The starting design is a 67-residue minibinder modelled against MADS-box transcription factor 27 from flowering plants (Mesangiospermae).

Target sequence: MGRGKIVIRRIDNSTSRQVTFSKRRNGLLKKAKELAILCDAEVGLVIFSGTGRLYDYSSTSMKSVFDRYKKAKGESHMTTASEARIWQEEAANLRQQLQNLQENQRKLTGEELSGLSVKDLQNLENRLEMSLRGVRMKKEQILKDEIQELNRKGYLVHQENLELYKKLNLIQENLELYKKVLNKS

Starting binder: GTDIIMFIFDGNRDSKNVFTSDPDGKTVKARFYTYYMNPDGSLAKEEEKEMEILPEELEDYMEEFAY

Computed backbone of the complex, before any changes:
């Protein structure tokens, strides 16, 4: 299903090479909050990150969202067992995805390369390049933020020094005038 | 791989959206479940749709299809 736009292809070509997990999570969270308000809807969001961390959000409570989901399935007493099986299946799928991610991590460290085709190695190489690009971008952002903070602190110290020099000049000027008065008398 | 489950309940039509990244990170499988509810809260109709999207298109698709 698509309402693809010609403009989207041009944008995809130049600017959307990398979306961090934090930006994706924040965008989804923002959308969930918007839907809860605009549609007067009860919204729940569950995110399992690639690192295995669990994030959730609800406009009310996750218990309320799950209870409403169970009610929508029409299986409240059987739903406890059925929901447990659904969540067990979801957990099993996520464990398999975790195992696959751990295997891919070992390939990124070069531990399981035997038996791979040239195409498999090309695919792995492309993923390593994407990961390296992400690491470089994060490193550059941290260094950029540190430089900006040092510049801000330097500016503040400079402003404080200017104020101190103004105070010292006034004190020196007052002392010289006082000395002149004492010497005339 | 990120796995995302989103529930949206508006009282007339309820949905569960599941997004699953492929292990190699090339595509995201998007599966949309829609549950149409009777006024008494019972299930009237259930629909399911599946599509594949690019990871960078996830937020663009939501932005373009939000009404």
């Amino acid at each position: 299903m698509g309402r693809g736009k010609i403009v989207i292809r041009r944008i995809d070509n130049s600017t959307s090479r990398q979306v961090t997990f934090s930006k994706r999570r924040n965008g989804l969270l923002k959308k969930a909050k918007e839907l809860a308000i605009l549609c007067d809807a009860e919204v729940g969001l569950v995110i399992f990150s690639g690192t295995g961390r669990l994030y959730d959000y609800s406009s009310t409570s996750m218990k309320s969202v799950f209870d409403r989901y169970k009610k929508a399935k029409g299986e409240s007493h059987m739903t406890t067992a059925s929901e447990a099986r659904i969540w067990q299946e979801e957990a099993a799928n996520l464990r398999q995805q975790l195992q696959n991610l751990q295997e891919n991590q070992r390939k990124l460290t070069g531990e399981e390369l035997s038996g791979l085709s040239v195409k498999d190695l090309q695919n792995l190489e492309n993923r390593l390049e994407m990961s390296l690009r992400g690491v470089r971008m994060k490193k550059e952002q941290i260094l950029k933020d540190e430089i900006q903070e040092l510049n801000r602190k330097g500016y503040l110290v400079h402003q404080e020094n200017l104020e101190l020099y103004k105070k010292l000049n006034l004190i020196q000027e007052n002392l010289e005038l006082y000395k002149k008065v004492l010497n005339k008398s | 791989g990120t796995d995302i489950i989103m529930f949206i309940f508006d009282g007339n039509r309820d949905s569960k959206n599941v997004f699953t990244s492929d292990p190699d990170g090339k595509t995201v499988k998007a599966r949309f479940y829609t549950y149409y509810m009777n006024p008494d809260g019972s299930l009237a109709k259930e629909e399911e749709k599946e599509m594949e999207i690019l990871p960078e298109e996830l937020e663009d698709y939501m932005e373009e299809f939000a009404y």

All structures and binding effects described here are computed, not measured. The binder's first strand pairs with a target strand, its D3, I5, F7 and F9 making backbone hydrogen bonds to target F48, V46, G44 and E42. Binder I4, M6, L58 and M62 meet the target helix bearing R24, L28, K31 and A32, while binder F7, F9, K16 and Y35 gather around Y69 on another target helix. Mutations always refer to the binder, and the starting design is the first running best.

P23Y replaces a loop proline that has no lasting contact with the target. It leaves the binder far weaker in the prediction and is dropped. The variant cannot be placed reliably on the target, so no contacts are available to explain the loss.

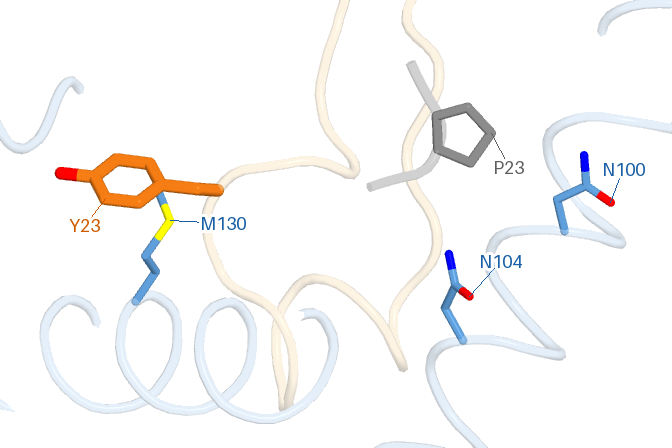
P23Y overlaid on the earlier pose near target N100, N104 and M130, with the old side chain gray, the new one orange and target residues blue. Dashes in these pictures mark polar contacts in a single prediction; the text goes by what most predictions agree on, which may be fewer bonds.

D10K changes a first-strand aspartate that only grazes target A41 and R68. With the running best as the baseline, it raises predicted affinity and is carried forward. The binder shifts, K10 hydrogen-bonds to the backbone of target C39, and the backbone of binder G11 bonds to target R68. Lysine's reach probably helps, and its positive charge may suit the neighborhood of target D40 and E42.

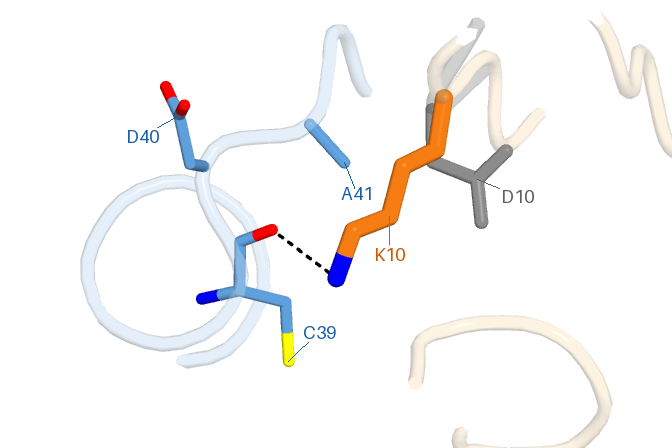
D10K beside target C39, D40 and A41.

I4W enlarges a first-strand residue resting on target L28 and I47. Carrying it, the design is expected to bind more weakly than the running best, so I4 stays. Tryptophan keeps both partners and reaches target R24, but the pose moves and contacts with target S82 and E83 disappear. The ring may be too bulky to fit without displacing the binder.

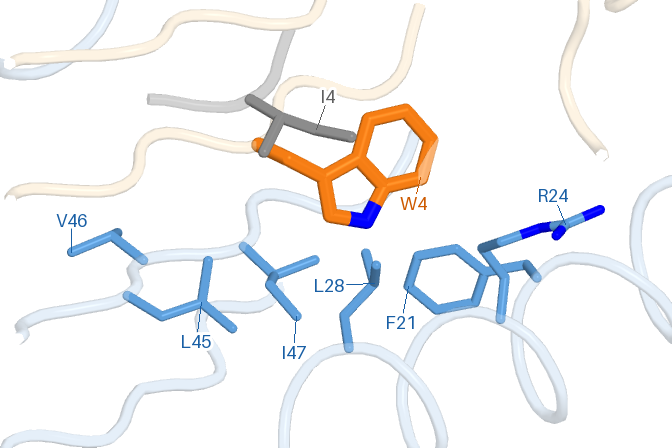
I4W among target F21, R24, L28 and I47.

F7D alters the first-strand phenylalanine lying against target G44, V65, F66 and Y69. The mutation leaves a much weaker predicted binder and is discarded. No dependable pose emerges, plausibly because a short, charged side chain cannot replace an aromatic ring in this hydrophobic patch.

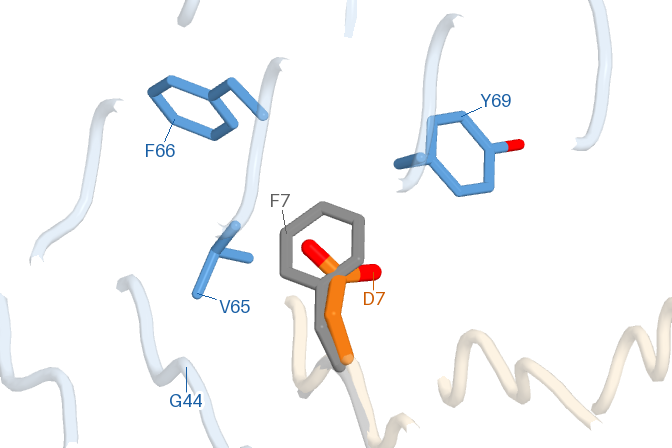
F7D overlaid on the earlier pose, with target G44, V65, F66 and Y69.

R31V changes a third-strand arginine with no regular target partner. Against the running best, it keeps computed affinity at baseline and is not retained. Valine does not engage the target either, and a new salt bridge between binder E57 and target R9 brings no evident benefit.

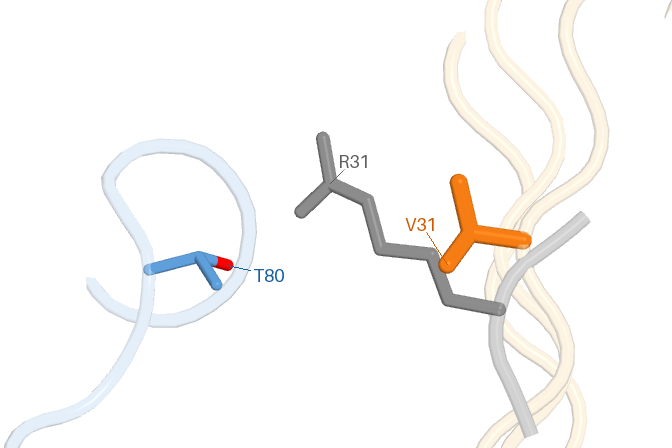
R31V with target T80.

D14M replaces a second-strand aspartate that, in the running best, touches target A72 and forms a salt bridge with target R68. With it, the design is predicted to bind about as well as before, and D14 stays. In a shifted pose, methionine lies against target Y69 and A72, while binder G11 loses its bond to target R68. New nonpolar contact may roughly repay the lost polar interactions.

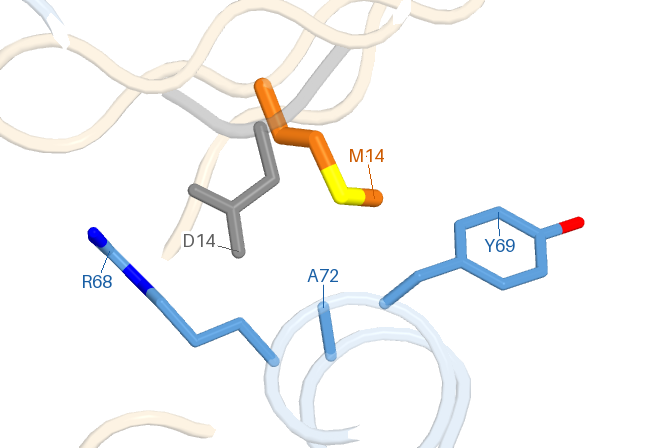
D14M beside target R68, Y69 and A72.

K26S shortens a loop lysine that brushes target S16. It leaves an equally good binder in the model and is set aside. Serine makes no persistent contact, which suggests that the lysine's light touch contributes little.

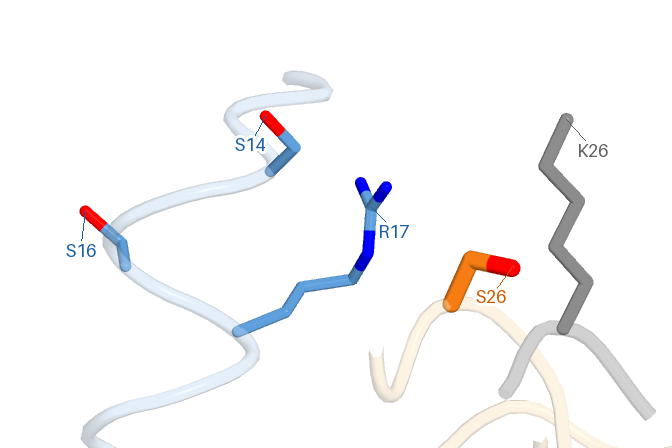
K26S near target S14, S16 and R17.

F9H changes the first-strand ring nestled against target E42, V65, R68 and Y69. Relative to the running best, it lowers predicted affinity, so F9 remains. Histidine preserves the backbone pairing and contact with target E42 but loses the other three partners. The smaller, more polar ring seems unable to cover the face of the helix as phenylalanine does.

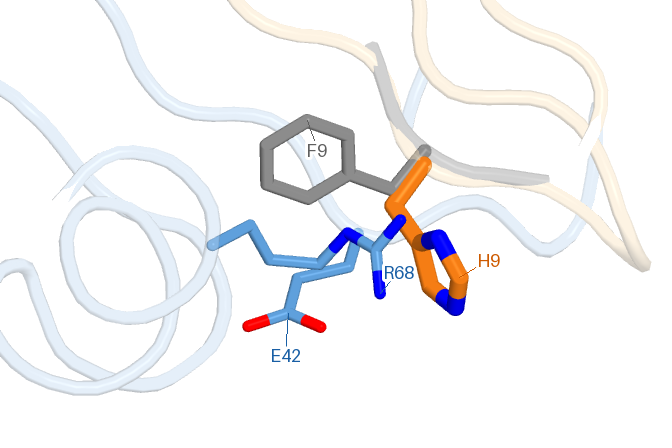
F9H with target E42 and R68, the old binder overlaid on the new pose.

Y35F removes the hydroxyl from a third-strand tyrosine that hydrogen-bonds to target Y69 and leans on both it and target K73. The resulting design is expected to bind less well than the running best and is dropped. Phenylalanine still touches target Y69, but the hydrogen bond and the K73 contact vanish as the pose shifts. The hydroxyl probably helps to position the ring.

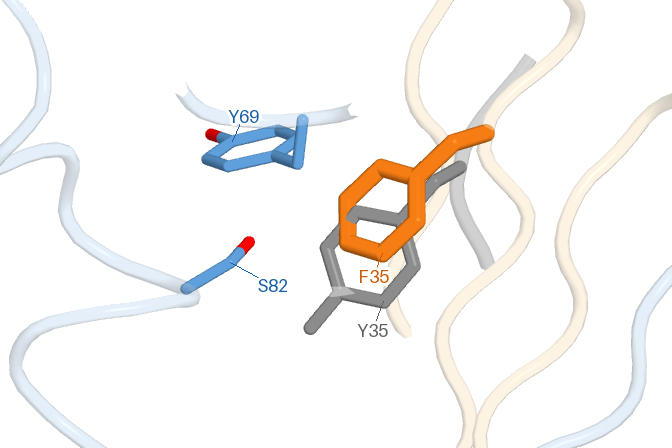
Y35F with target Y69 and S82, the old binder overlaid on the new pose.

A66K lengthens an alanine in the binder's helix that sits against target L35. It leaves the binder weaker by prediction, and A66 stays. Lysine touches target C39 instead, the binder moves, and its M6 parts from target A32. A long, charged side chain likely fits poorly where a methyl group meets a leucine.

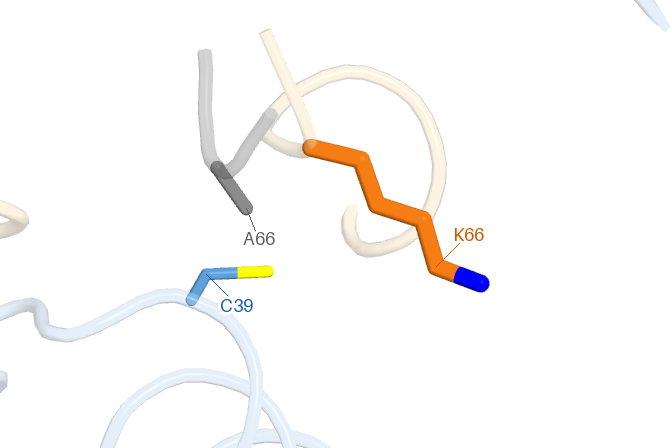
A66K with target C39, the old binder overlaid on the new pose.

M6A trims a first-strand methionine in contact with target A32 and L45. Modelled affinity stays level with the running best, and the mutation is not kept. Alanine only skims target G44 and L45, while contacts along the binder's helix rearrange, with L58 reaching target L28 and M62 reaching target L35. These may compensate for the missing side chain.

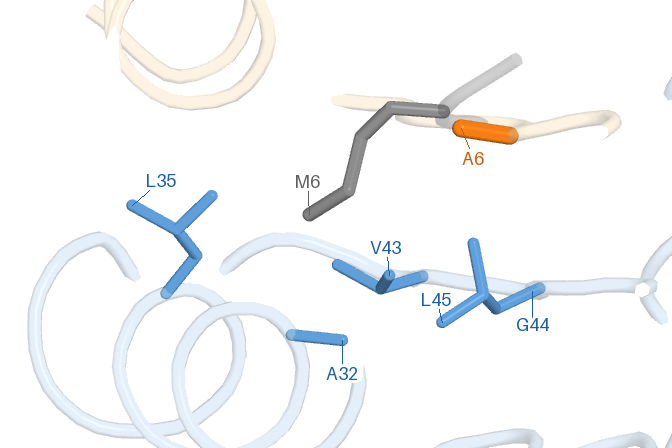
M6A among target A32, L35, V43, G44 and L45.

P23E puts an acid in place of the loop proline, which still has no stable target contact. Carrying it, the design is predicted to bind no differently from the running best, and P23 remains. Glutamate also finds no partner. Proline itself thus appears dispensable, and the P23Y result may reflect something particular to tyrosine.

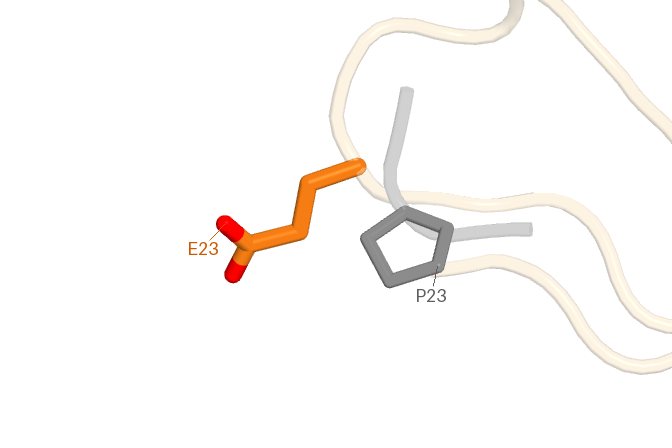
P23E, with no target residue close enough to draw.

D14V/Y67Q changes both the aspartate that meets target R68 and A72 and the terminal tyrosine that rests on target C39. The pair leaves a stronger predicted binder and joins D10K in the running best. V14 touches target A72 without the salt bridge, and Q67 holds no lasting contact. In the shifted pose, binder K10 gains target A41 and binder E59 gains target K31. This variant alone cannot divide the credit between the mutations.

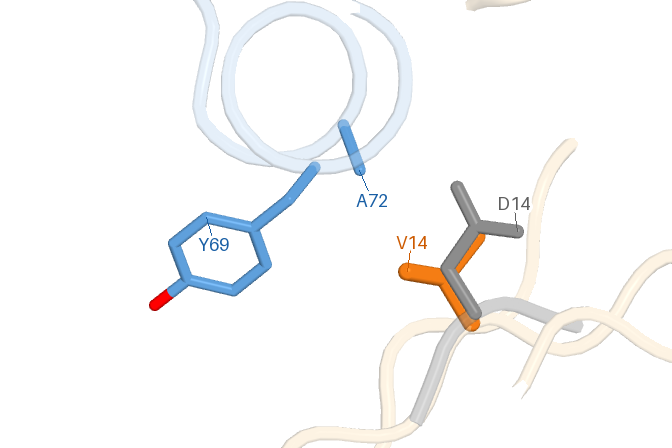
D14V with target Y69 and A72, the old binder overlaid on the new pose.

S21I replaces a second-strand serine that does not regularly reach the target. Compared with the running best, it raises computed affinity and is carried forward. Isoleucine settles against target R24. Arginine has a nonpolar stem beneath its charged tip, which probably offers a useful surface to the larger hydrophobic side chain.

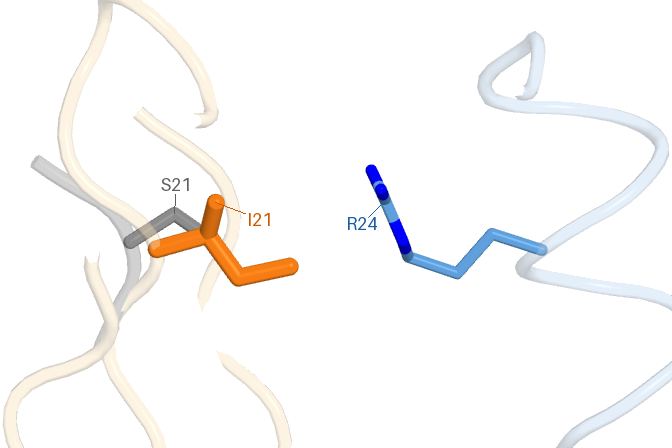
S21I with target R24, the old binder overlaid on the new pose.

Q67Y restores tyrosine at the terminus, where glutamine now just grazes target C39. With this reversion, the design is expected to bind more weakly than the running best, so Q67 stays. Tyrosine again lies on target C39 and the pose shifts, perhaps to a less favorable seating. This suggests that Y67Q contributes to the earlier double mutation's gain, and that an added contact need not help.

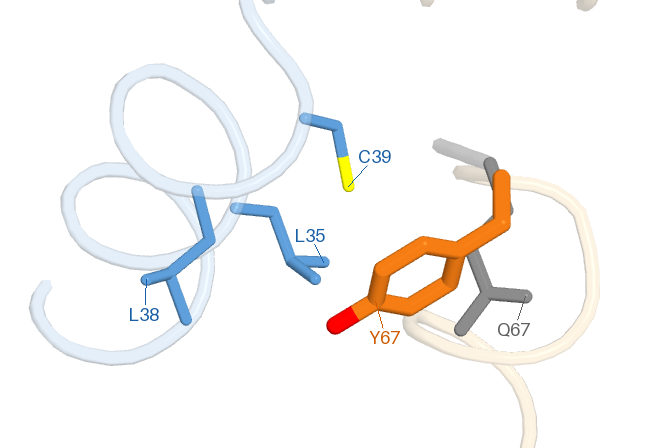
Q67Y with target L35, L38 and C39, the old binder overlaid on the new pose.

V14I/R31V enlarges the valine on target A72 and replaces the unengaged third-strand arginine. The pair leaves predicted binding about equally good and is not adopted. I14 only brushes target Y69 and A72, V31 has no partner, and binder E46 gains a salt bridge with target K73. These differences may be small or may cancel.

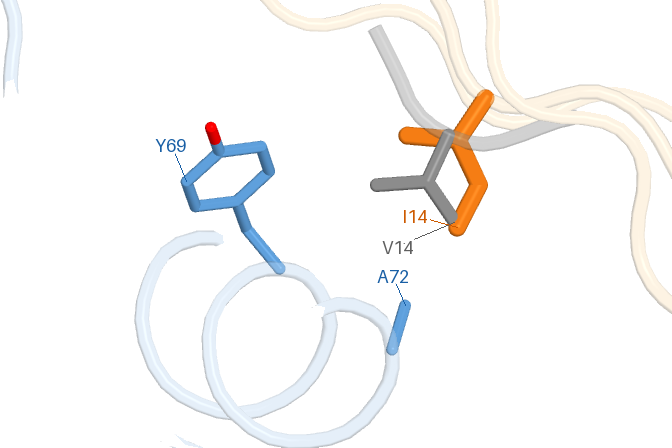
V14I beside target Y69 and A72.

M6V shortens the methionine that now rests on target V43 and L45. Taking the running best as the baseline, it keeps modelled affinity about unchanged, and M6 stays. Valine lightly touches target V43, G44 and L45, while binder F7 regains contact with target G44. As with alanine, a long side chain seems unnecessary here.

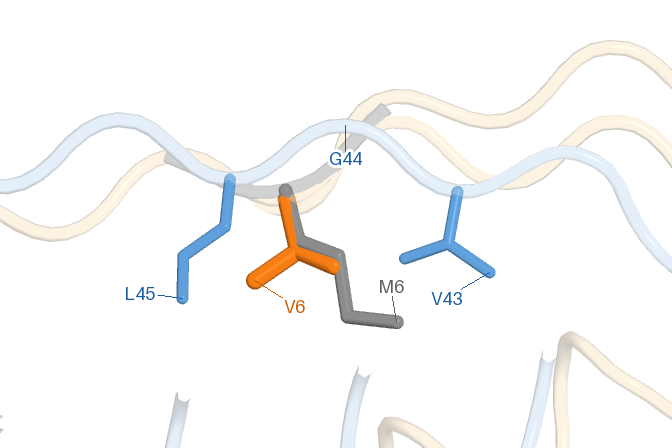
M6V with target V43, G44 and L45, the old binder overlaid on the new pose.

The best design overall carries D10K/D14V/S21I/Y67Q. It has a confidently modelled interface and is predicted to bind far better than the start.

Final binder: GTDIIMFIFKGNRVSKNVFTIDPDGKTVKARFYTYYMNPDGSLAKEEEKEMEILPEELEDYMEEFAQ

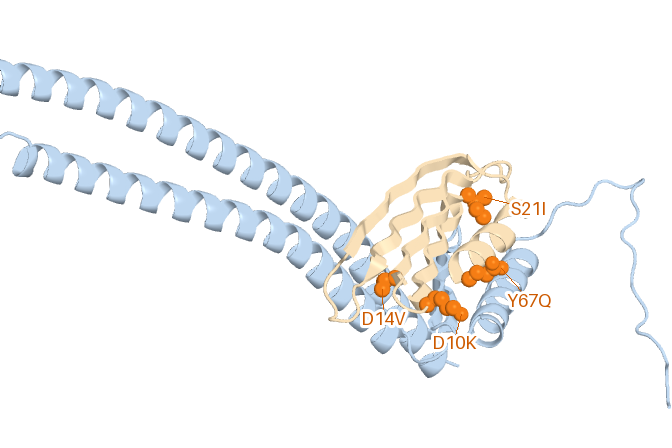
The whole final complex, with the target pale blue, the binder pale orange and side chains that differ from the start as orange spheres.

For this target, the predictions favor a binder strand that pairs with the target backbone from E42 to F48, with hydrophobic side chains reaching the neighboring helices. On the binder, that means phenylalanine at 7 and 9 against target V65 and Y69, tyrosine with its hydroxyl at 35, isoleucine at 4 against target L28 and I47, and a small alanine at 66 against target L35. They also favor lysine at 10 to reach the backbone of target C39, isoleucine at 21 against target R24, and glutamine over tyrosine at 67.

Binder positions 6, 14, 26 and 31 tolerate the substitutions tried. The changes to avoid, according to the predictions, are charged or polar replacements for the two phenylalanines, a bulky ring at 4, loss of the hydroxyl at 35, a long charged side chain at 66 and, for reasons the contacts do not reveal, tyrosine at 23.